User: The target is a YceI family protein from Flammeovirga.
Target sequence: MKHIIVATILLILGLSTRGFSQENGMSEVKFSISKVFWNVKGSFDKLNYTIQFNPEDIENAKIFGRVSIADINTSEEKRDHHLQAEEWFDSADFPEIKISSSTIKALKGNQFEGLFTITMKGVSKEKNIHFKVIDEEGIRYLESEFTLSLEDYAIGGGAASYVVGNTVTVQLKLMY
Starting binder, the first parent sequence: PSEAELEQKRKTLRKLKRDYREEKARARARGDDEEVERLDREYGFAIDLAEQIIDEYKRELRAQRRRQ

Predicted complex (target, then binder):
């Protein structure tokens, strides 16, 4: 069983007395979806992931993570509740989004490309994802930005398409 | 934020409500109660979302005017 160390660290850091920051440490997963004049942004309140990645030993890399749909946060409680419904994430039947790596290759500098399986709403899709590994003063993190199609996972559509587009941009920064 | 973008959002909301009424009427004419319930959920979410975004936009527009 994988130990979710970062979630524990984020909780401890979340006890900071610095008032207005609600981020759990330095790790975050954010998403946005836009349609011409409409924009919805969100994040996940709790992150569960393991990054076993050494640039000098890529063949032994293991990257995986999961988030609970119950932890989705678009800053509107009624909207977060609606996203649990069958037309959206259907969290009663599919409570988690999962990602796992298979093959990873080095690109130039500190950049890499991995083949990842993303499982959402019972659908698994493979996607090549570009990411960077940054080392700042002994703190290492993985950064990436990629897009997903809601249609590929049978999420949304219909009347929501008047307001919500099909492409979700995911931005993540994960300390490990 | 601008008044022009706010008006475009309002036009989209009106179209959404009109299409909802039309589709629901067709489903009722067929006696398709399951489709009526599905439409109510689907359009209800979309309308609530549009209204929330419009309300947020109105607040941002008012705040911008107070700073200028």
């Amino acid at each position: 069983m994988k130990h979710i160390i970062v979630a524990t660290i984020l909780l401890i850091l979340g006890l900071s007395t610095r008032g207005f920051s609600q981020e759990n440490g330095m790790s975050e997963v954010k998403f946005s979806i836009s349609k011409v004049f409409w924009n919805v942004k969100g994040s996940f309140d709790k992150l569960n992931y393991t990054i076993q990645f050494n640039p000098e030993d890529i063949e032994n890399a293991k990257i995986f993570g999961r988030v609970s749909i119950a932890d989705i946060n678009t800053s509107e409680e009624k909207r977060d509740h609606h996203l649990q419904a069958e037309e959206w994430f259907d969290s009663a039947d599919f409570p988690e989004i999962k990602i796992s790596s298979s093959t990873i290759k080095a690109l130039k500098g500190n950049q890499f490309e991995g083949l990842f399986t993303i499982t959402m709403k019972g659908v698994s899709k493979e996607k090549n994802i570009h990411f960077k590994v940054i080392d700042e003063e002994g703190i290492r993190y993985l950064e990436s930005e990629f897009t997903l199609s809601l249609e590929d996972y049978a999420i949304g559509g219909g009347a929501a398409s008047y307001v919500v587009g099909n492409t979700v941009t995911v931005q993540l920064k994960l300390m490990y | 934020p601008s008044e022009a973008e706010l008006e475009q959002k309002r036009k989209t909301l009106r179209k959404l409500k009109r299409d909802y009424r039309e589709e629901k009427a067709r489903a009722r004419a067929r006696g398709d109660d399951e489709e009526v319930e599905r439409l109510d959920r689907e359009y209800g979410f979309a309308i609530d979302l549009a209204e929330q975004i419009i309300d947020e936009y109105k607040r941002e527009l008012r705040a911008q005017r107070r700073r200028q």
Everything said here about structure and binding comes from computational prediction, not from measurement. Start with the Lys9 to Gln edit. Lys9 sits on the binder's first helix, where its side chain hydrogen-bonds to the backbone of the target's Phe37 and lies against Phe37 and Trp38. What happens to binding?

Advisor: Binding is predicted to increase, so this mutant becomes the new parent sequence. Gln9 keeps the hydrogen bond to Phe37's backbone and the contact with Trp38, but loses the packing on Phe37's side chain. The contacts alone don't explain the gain. They do show that a neutral, polar side chain can do this job without lysine's positive charge.

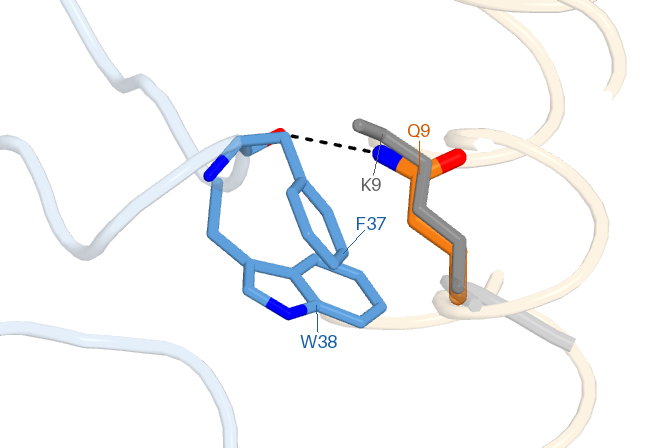
Close-up of Lys9 to Gln, with the old side chain in gray, the new one in orange, and the target's Phe37 and Trp38 in blue. These views use one predicted model apiece and draw its polar contacts as dashes; some don't hold up in repeat predictions, and the text doesn't count them.

User: Next, three edits together on the second helix: Glu42 to Leu, Ala50 to Ile and Tyr57 to Val. In the parent sequence, Glu42 packs against the target's Gly158 and Ala159 and hydrogen-bonds to Ala159's backbone. Ala50 rests on Trp38, and Tyr57 only grazes Phe37. State how this triple substitution alters the interaction between the binder and the target.

Advisor: The interaction is predicted to be greatly diminished, and the parent sequence stays as it was. The model can't place this mutant reliably on the target, so its new contacts can't be read. One plausible contributor is that leucine can't replace the hydrogen bond made by Glu42's side chain. With three edits at once, though, the blame can't be assigned to any one of them.

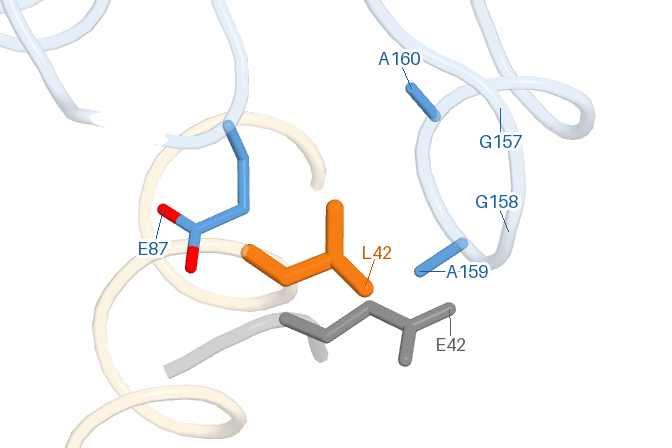
Close-up of Glu42 to Leu, with the target's Gly158, Ala159 and Ala160 among the residues drawn.

User: Does the Gln52 to Ser variant weaken or strengthen the association of the binder with the target? Gln52 is on the second helix, packed against the target's Arg79.

Advisor: It is predicted to strengthen it, and Ser52 is carried forward in the parent sequence. Ser52 still touches Arg79 and now hydrogen-bonds to it as well, which probably helps, since a small hydroxyl group suits a charged, polar neighbor. The gain comes despite losses nearby: Asp48 gives up its salt bridge with the target's Lys78, and Glu42 its contact with Gly158. Phe45 picks up a contact with the target's Glu87.

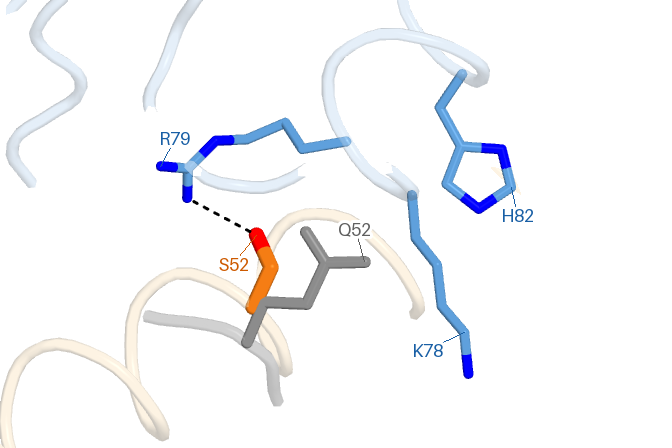
Close-up of Gln52 to Ser, with the target's Lys78, Arg79 and His82.

User: Now Tyr43 to Asp. Tyr43, on the second helix, packs against the target's Ala159. Comment on whether this edit favours or disfavours binding to the target.

Advisor: It is predicted to disfavour binding, so the parent sequence keeps Tyr43. Asp43 hardly reaches Ala159. Around it, Glu42 loses its hydrogen bond to Ala159's backbone and comes close to the target's Glu87, which carries the same charge, while Asp19 loses its hydrogen bond to Tyr162. Asp48 does regain its salt bridge with Lys78. The likely reason is that a short, charged side chain is a poor substitute for an aromatic ring against a nonpolar alanine.

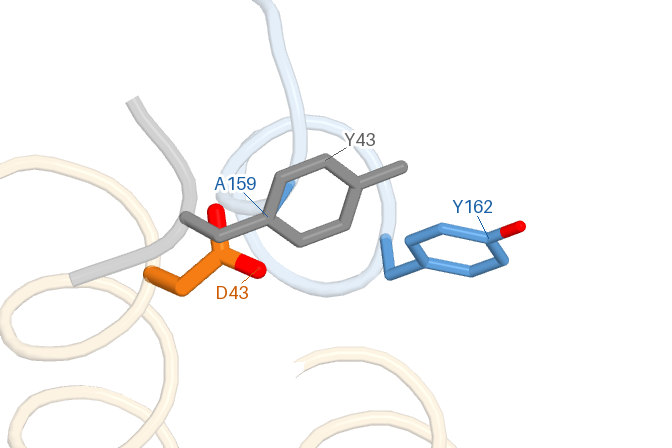
Close-up of Tyr43 to Asp, with the target's Ala159 and Tyr162.

User: I'm planning to introduce Glu5 to Gln, Ser52 to Glu and Glu56 to Ala together. Glu5, on the first helix, packs on the target's Phe37. On the second, Ser52 hydrogen-bonds to Arg79, and Glu56 forms a salt bridge with Arg79 while sitting near Glu76, a like charge. What happens to binding?

Advisor: Binding is predicted to drop sharply, and none of the three edits is kept. Gln5 still packs on Phe37, Glu52 forms a salt bridge with Arg79, and Ala56 settles on Trp38. But the whole binder shifts, and Gln9 loses both its hydrogen bond to Phe37's backbone and its contact with Trp38. It seems that a new salt bridge to Arg79 can't make up for disturbing the rest of the interface. The trial doesn't show which edit causes the shift.

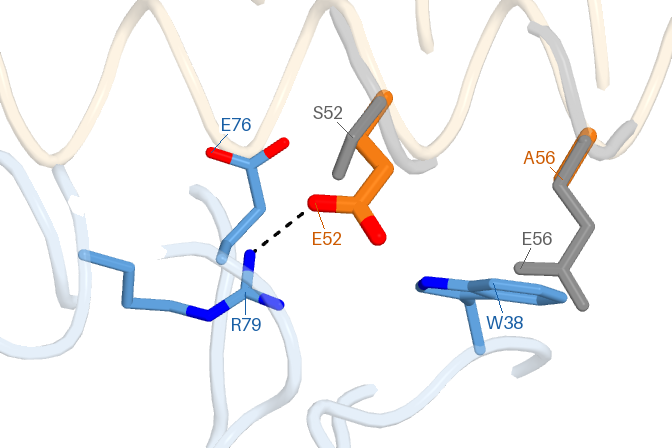
Close-up of Ser52 to Glu and Glu56 to Ala, with the old binder laid onto the new pose and the target's Trp38, Glu76 and Arg79 drawn.

User: State how the Tyr57 to Gln substitution, made alone, alters the interaction. Tyr57 is near the end of the second helix and only grazes the target's Phe37.

Advisor: It is predicted to leave the interaction essentially unaltered, so the parent sequence doesn't change. Gln57 grazes Phe37 just as the tyrosine did. A side chain with so little contact probably contributes little, and a polar replacement does no harm.

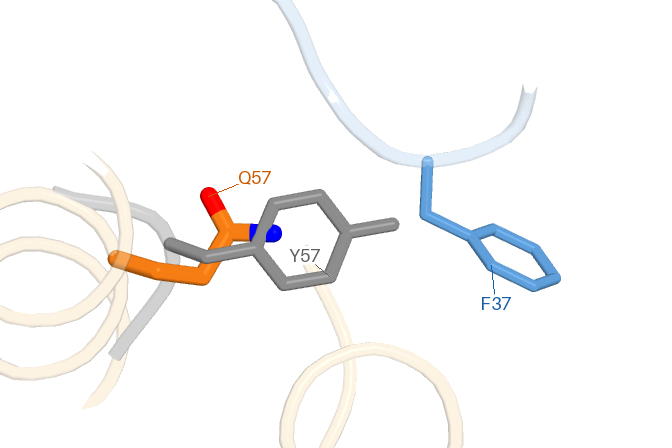
Close-up of Tyr57 to Gln, with the target's Phe37.

User: Does the Leu49 to Ile variant weaken or strengthen the association? Leu49 faces the target from the second helix and packs on Arg79 and Val164.

Advisor: It is predicted to weaken it, and Leu49 stays. Ile49 makes only slight contact with Val163 and Val164 and loses its packing on Arg79. The two side chains are equally greasy and equal in size, so the difference probably lies in shape: isoleucine branches closer to the helix and seems to fill this spot less well.

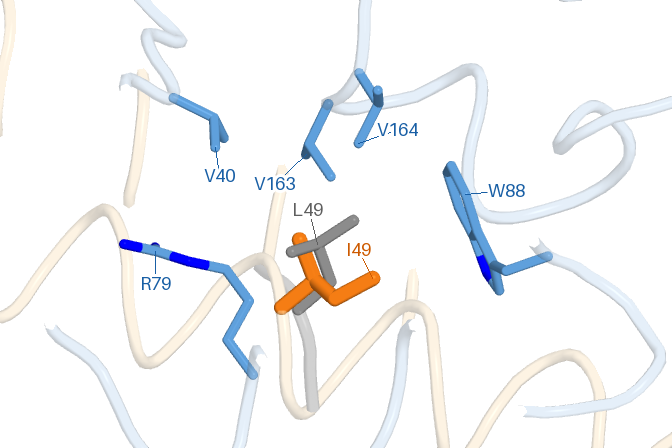
Close-up of Leu49 to Ile, with the target's Arg79, Val163 and Val164 among the residues drawn.

User: Comment on whether Ala46 to Lys favours or disfavours binding. Ala46 is on the second helix, against the target's Ala159.

Advisor: It is predicted to disfavour binding strongly, so the parent sequence keeps Ala46. The mutant has no reliably modelled placement, which leaves Lys46's contacts unknown. A long, charged side chain is probably a bad match for a close, nonpolar contact between two alanines.

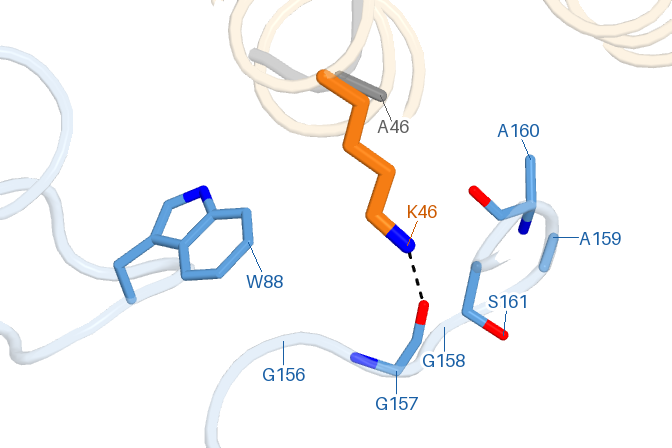
Close-up of Ala46 to Lys, with the target's Gly158, Ala159 and Ala160 among the residues drawn.

User: What happens to binding if the same residue goes from Ala46 to Phe, which is large but nonpolar?

Advisor: Binding is again predicted to fall sharply, and the edit is dropped. Phe46 touches more of the target than alanine did, reaching Trp88, Ala159, Ala160 and Val163. Elsewhere, Glu5 loses Phe37, Leu49 loses Val164, and Ser52 loses its hydrogen bond to Arg79. The ring is probably too bulky here, gaining contacts of its own at its neighbors' expense.

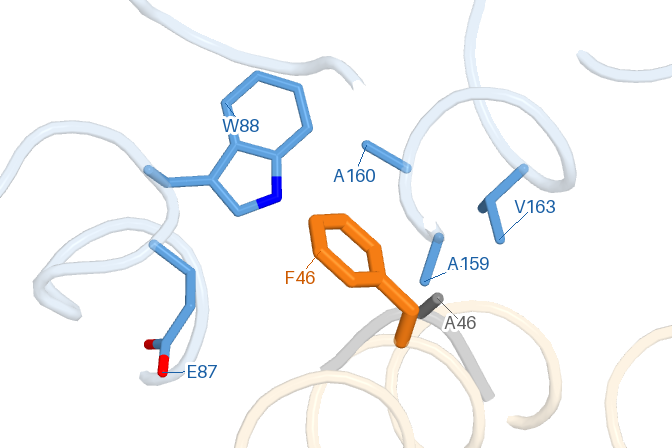
Close-up of Ala46 to Phe, with the target's Trp88, Ala159, Ala160 and Val163 among the residues drawn.

User: And Ala46 to Ile, smaller than phenylalanine? State how it alters the interaction.

Advisor: The interaction is predicted to be diminished, though less severely than with lysine or phenylalanine. Ala46 remains in the parent sequence. Ile46 packs on Ala159 and Ala160, while Phe45 loses Glu87, Leu49 loses Val164, and Ala50 loses Val163. All three replacements are larger than alanine, and all three lose ground, which suggests that space is tight here.

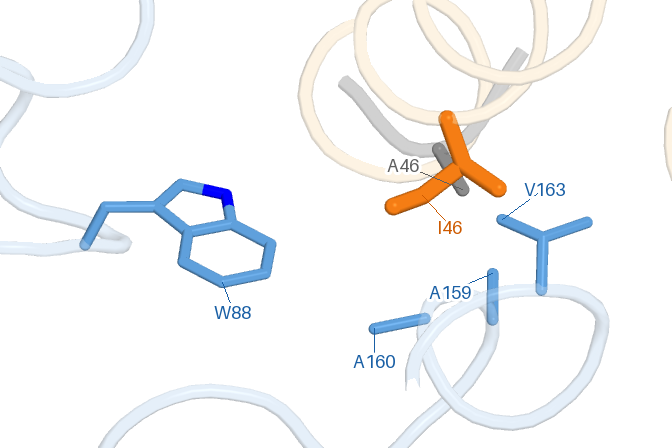
Close-up of Ala46 to Ile, with the target's Trp88, Ala159, Ala160 and Val163.

User: Does Leu16 to Phe weaken or strengthen the association? Leu16 is on the first helix and packs on the target's Tyr162.

Advisor: It is predicted to weaken it greatly, so Leu16 stays. Phe16 keeps Tyr162 and adds Ala159, and both Glu42 and Ala46 gain contacts, while Thr12 loses its own contact with Tyr162. The contact changes alone don't account for so large a drop. The added bulk of the ring may strain the fit between the helix and the target.

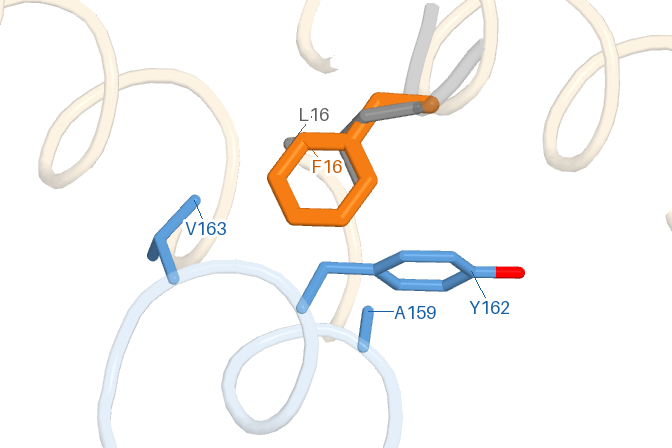
Close-up of Leu16 to Phe, with the target's Ala159, Tyr162 and Val163.

User: Back to position 57, this time with Tyr57 to Leu. The tyrosine only grazes Phe37. Does the edit favour or disfavour binding?

Advisor: It is predicted to disfavour binding, and the parent sequence is unchanged. Leu57 does pack on Trp38, but Gln9 loses its hydrogen bond to Phe37's backbone and Thr12 loses Trp38. A nonpolar side chain here may gain its hold on the tryptophan at the cost of contacts made by the first helix.

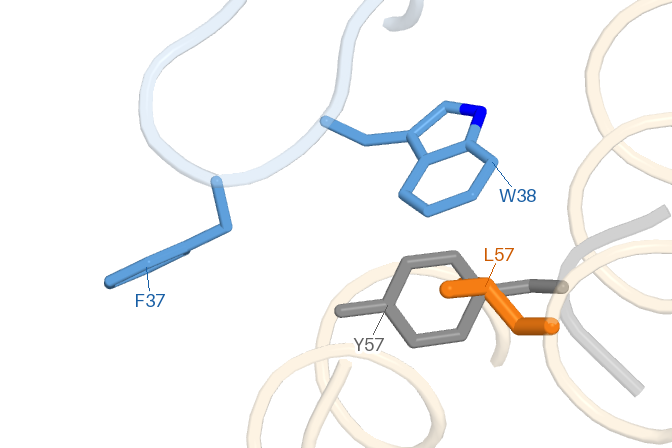
Close-up of Tyr57 to Leu, with the target's Phe37 and Trp38.

User: I'm planning to introduce Asp19 to Val on the first helix, where Asp19 hydrogen-bonds to the target's Tyr162. What happens to binding?

Advisor: Binding is predicted to stay about where it is, so Asp19 is retained. Val19 can't form that hydrogen bond and only brushes Tyr162, while Leu16 gains a contact with Ala159. The hydrogen bond therefore seems to be worth little overall, or its loss is offset elsewhere.

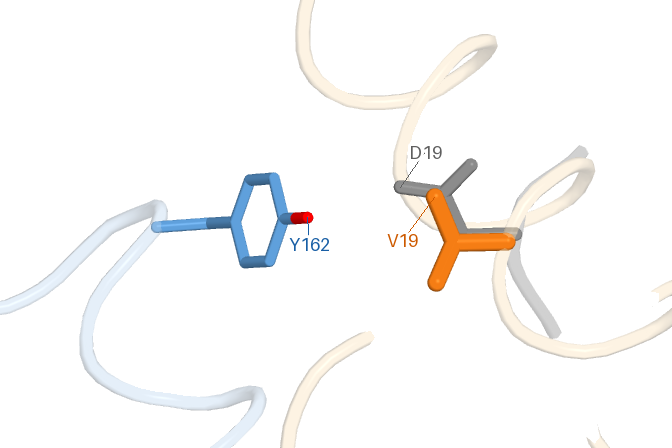
Close-up of Asp19 to Val, with the target's Tyr162.

User: State how Tyr57 to Met alters the interaction, given that the tyrosine barely meets Phe37.

Advisor: The interaction is predicted to be diminished, and Tyr57 stays. Met57 packs on Trp38, as Leu57 did, and Pro1 and Glu56 also gain contacts with that tryptophan. Gln9, however, loses both its hydrogen bond to Phe37 and its contact with Trp38, and Thr12 loses Trp38 too. The resemblance to the leucine mutant supports the idea that a nonpolar side chain at 57 competes with the first helix.

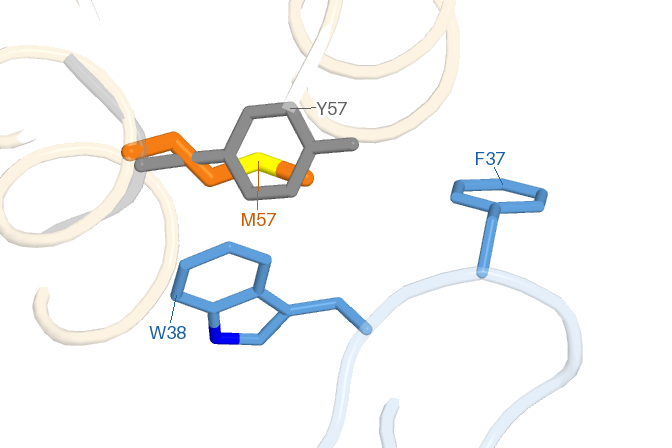
Close-up of Tyr57 to Met, with the target's Phe37 and Trp38.

User: Does Glu60 to Asp weaken or strengthen the association? Glu60 lies far along the second helix and has no steady contact with the target.

Advisor: It is predicted to do neither, and the parent sequence keeps Glu60. Asp60 has no steady contact either. The edit keeps the negative charge and shortens the side chain slightly, at a place that seems to lie outside the working interface.

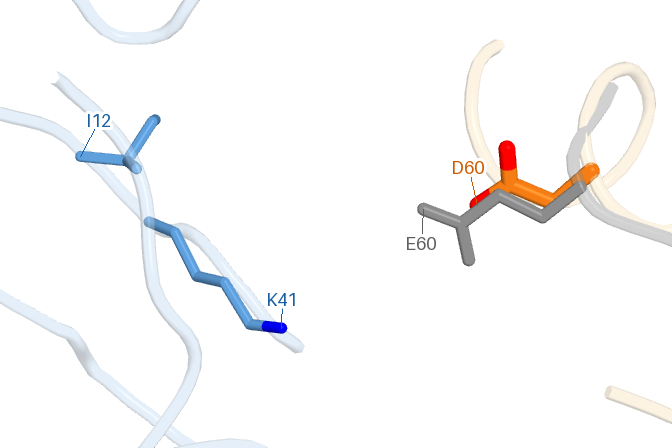
Close-up of Glu60 to Asp, with the target's Ile12 and Lys41.

User: Comment on whether Gln8 to Ala favours or disfavours binding. Gln8 packs on the target's Phe37 from the first helix.

Advisor: It is predicted to do neither, so Gln8 stays. Ala8 still packs on Phe37, which suggests that the rest of the glutamine side chain, including its polar end, adds little.

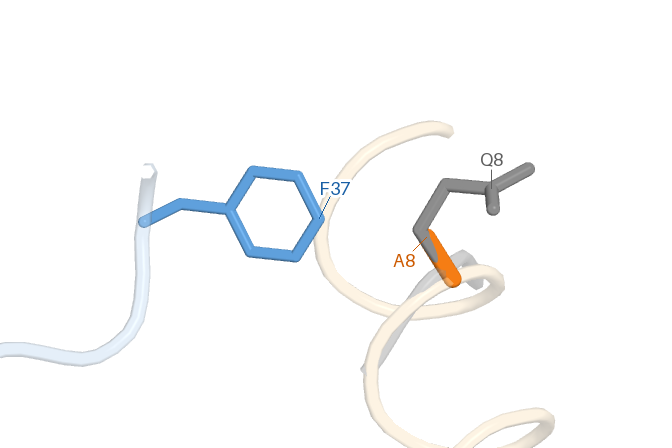
Close-up of Gln8 to Ala, with the target's Phe37.

User: Now three edits together: Gln8 to Gly, Tyr43 to Phe and Ile53 to Leu. Gln8 packs on Phe37, Tyr43 on Ala159, and Ile53, on the second helix, on Trp38 and Val40. What happens to binding?

Advisor: Binding is predicted to increase, and all three edits are carried forward. Gly8 only skims Phe37, Phe43 keeps Ala159, and Leu53 keeps both Trp38 and Val40. Glu42 regains Gly158 and Asp48 its salt bridge with Lys78, while Phe45, Leu49 and Ala50 each lose a contact. The restored salt bridge may help, but the trial can't say which edit earns the gain.

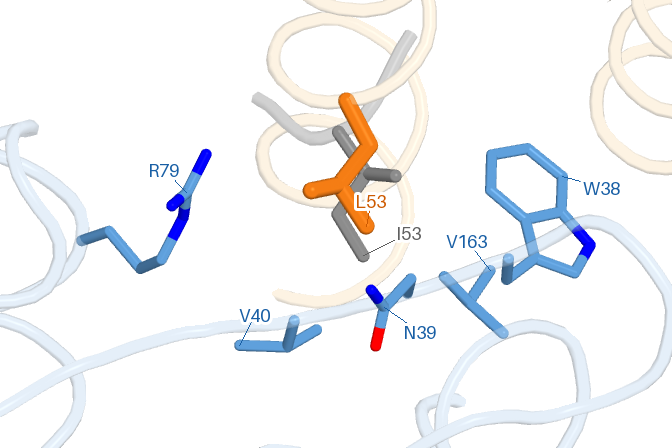
Close-up of Ile53 to Leu, with the target's Trp38, Val40, Arg79 and Val163 among the residues drawn.

User: Which design is the best overall, and how does it differ from the starting one?

Advisor: It is this latest mutant, which is predicted to bind far better than the starting design. It carries Gln8 to Gly, Lys9 to Gln, Tyr43 to Phe, Gln52 to Ser and Ile53 to Leu.
Final sequence: PSEAELEGQRKTLRKLKRDYREEKARARARGDDEEVERLDREFGFAIDLAESLIDEYKRELRAQRRRQ

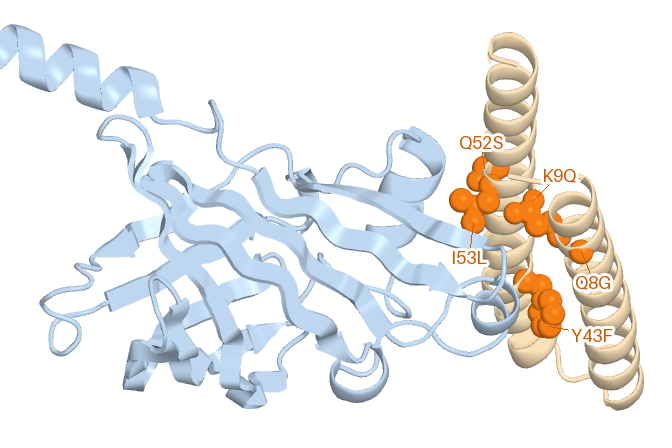
The whole final complex, with the target in pale blue, the binder in pale orange, and the side chains that differ from the start as orange spheres.

User: What does this target want from a binder?

Advisor: The predictions favor two helices that share the work. On the first, position 9 wants a neutral, polar side chain that can hydrogen-bond to Phe37's backbone, and position 16 wants leucine rather than a bulkier phenylalanine against Tyr162. Positions 8 and 19 are tolerant: alanine at 8 and valine at 19 change little.

On the second helix, position 46 should stay as small as alanine, since lysine, phenylalanine and isoleucine all do worse. Leucine suits position 49 better than isoleucine. Position 43 favors an aromatic side chain over aspartate. Phenylalanine is accepted there, though whether it beats tyrosine is untested on its own, and the same doubt covers leucine at 53. Serine at 52 suits Arg79. Keeping Glu42 and Glu56 looks prudent, but they were changed only alongside other residues.

The things to avoid are bulk at 46 or 16, a charge where the target offers alanine, and leucine or methionine at 57, where glutamine is harmless. The broader lesson is that extra contacts at one residue don't guarantee a better predicted design, because they can cost contacts elsewhere.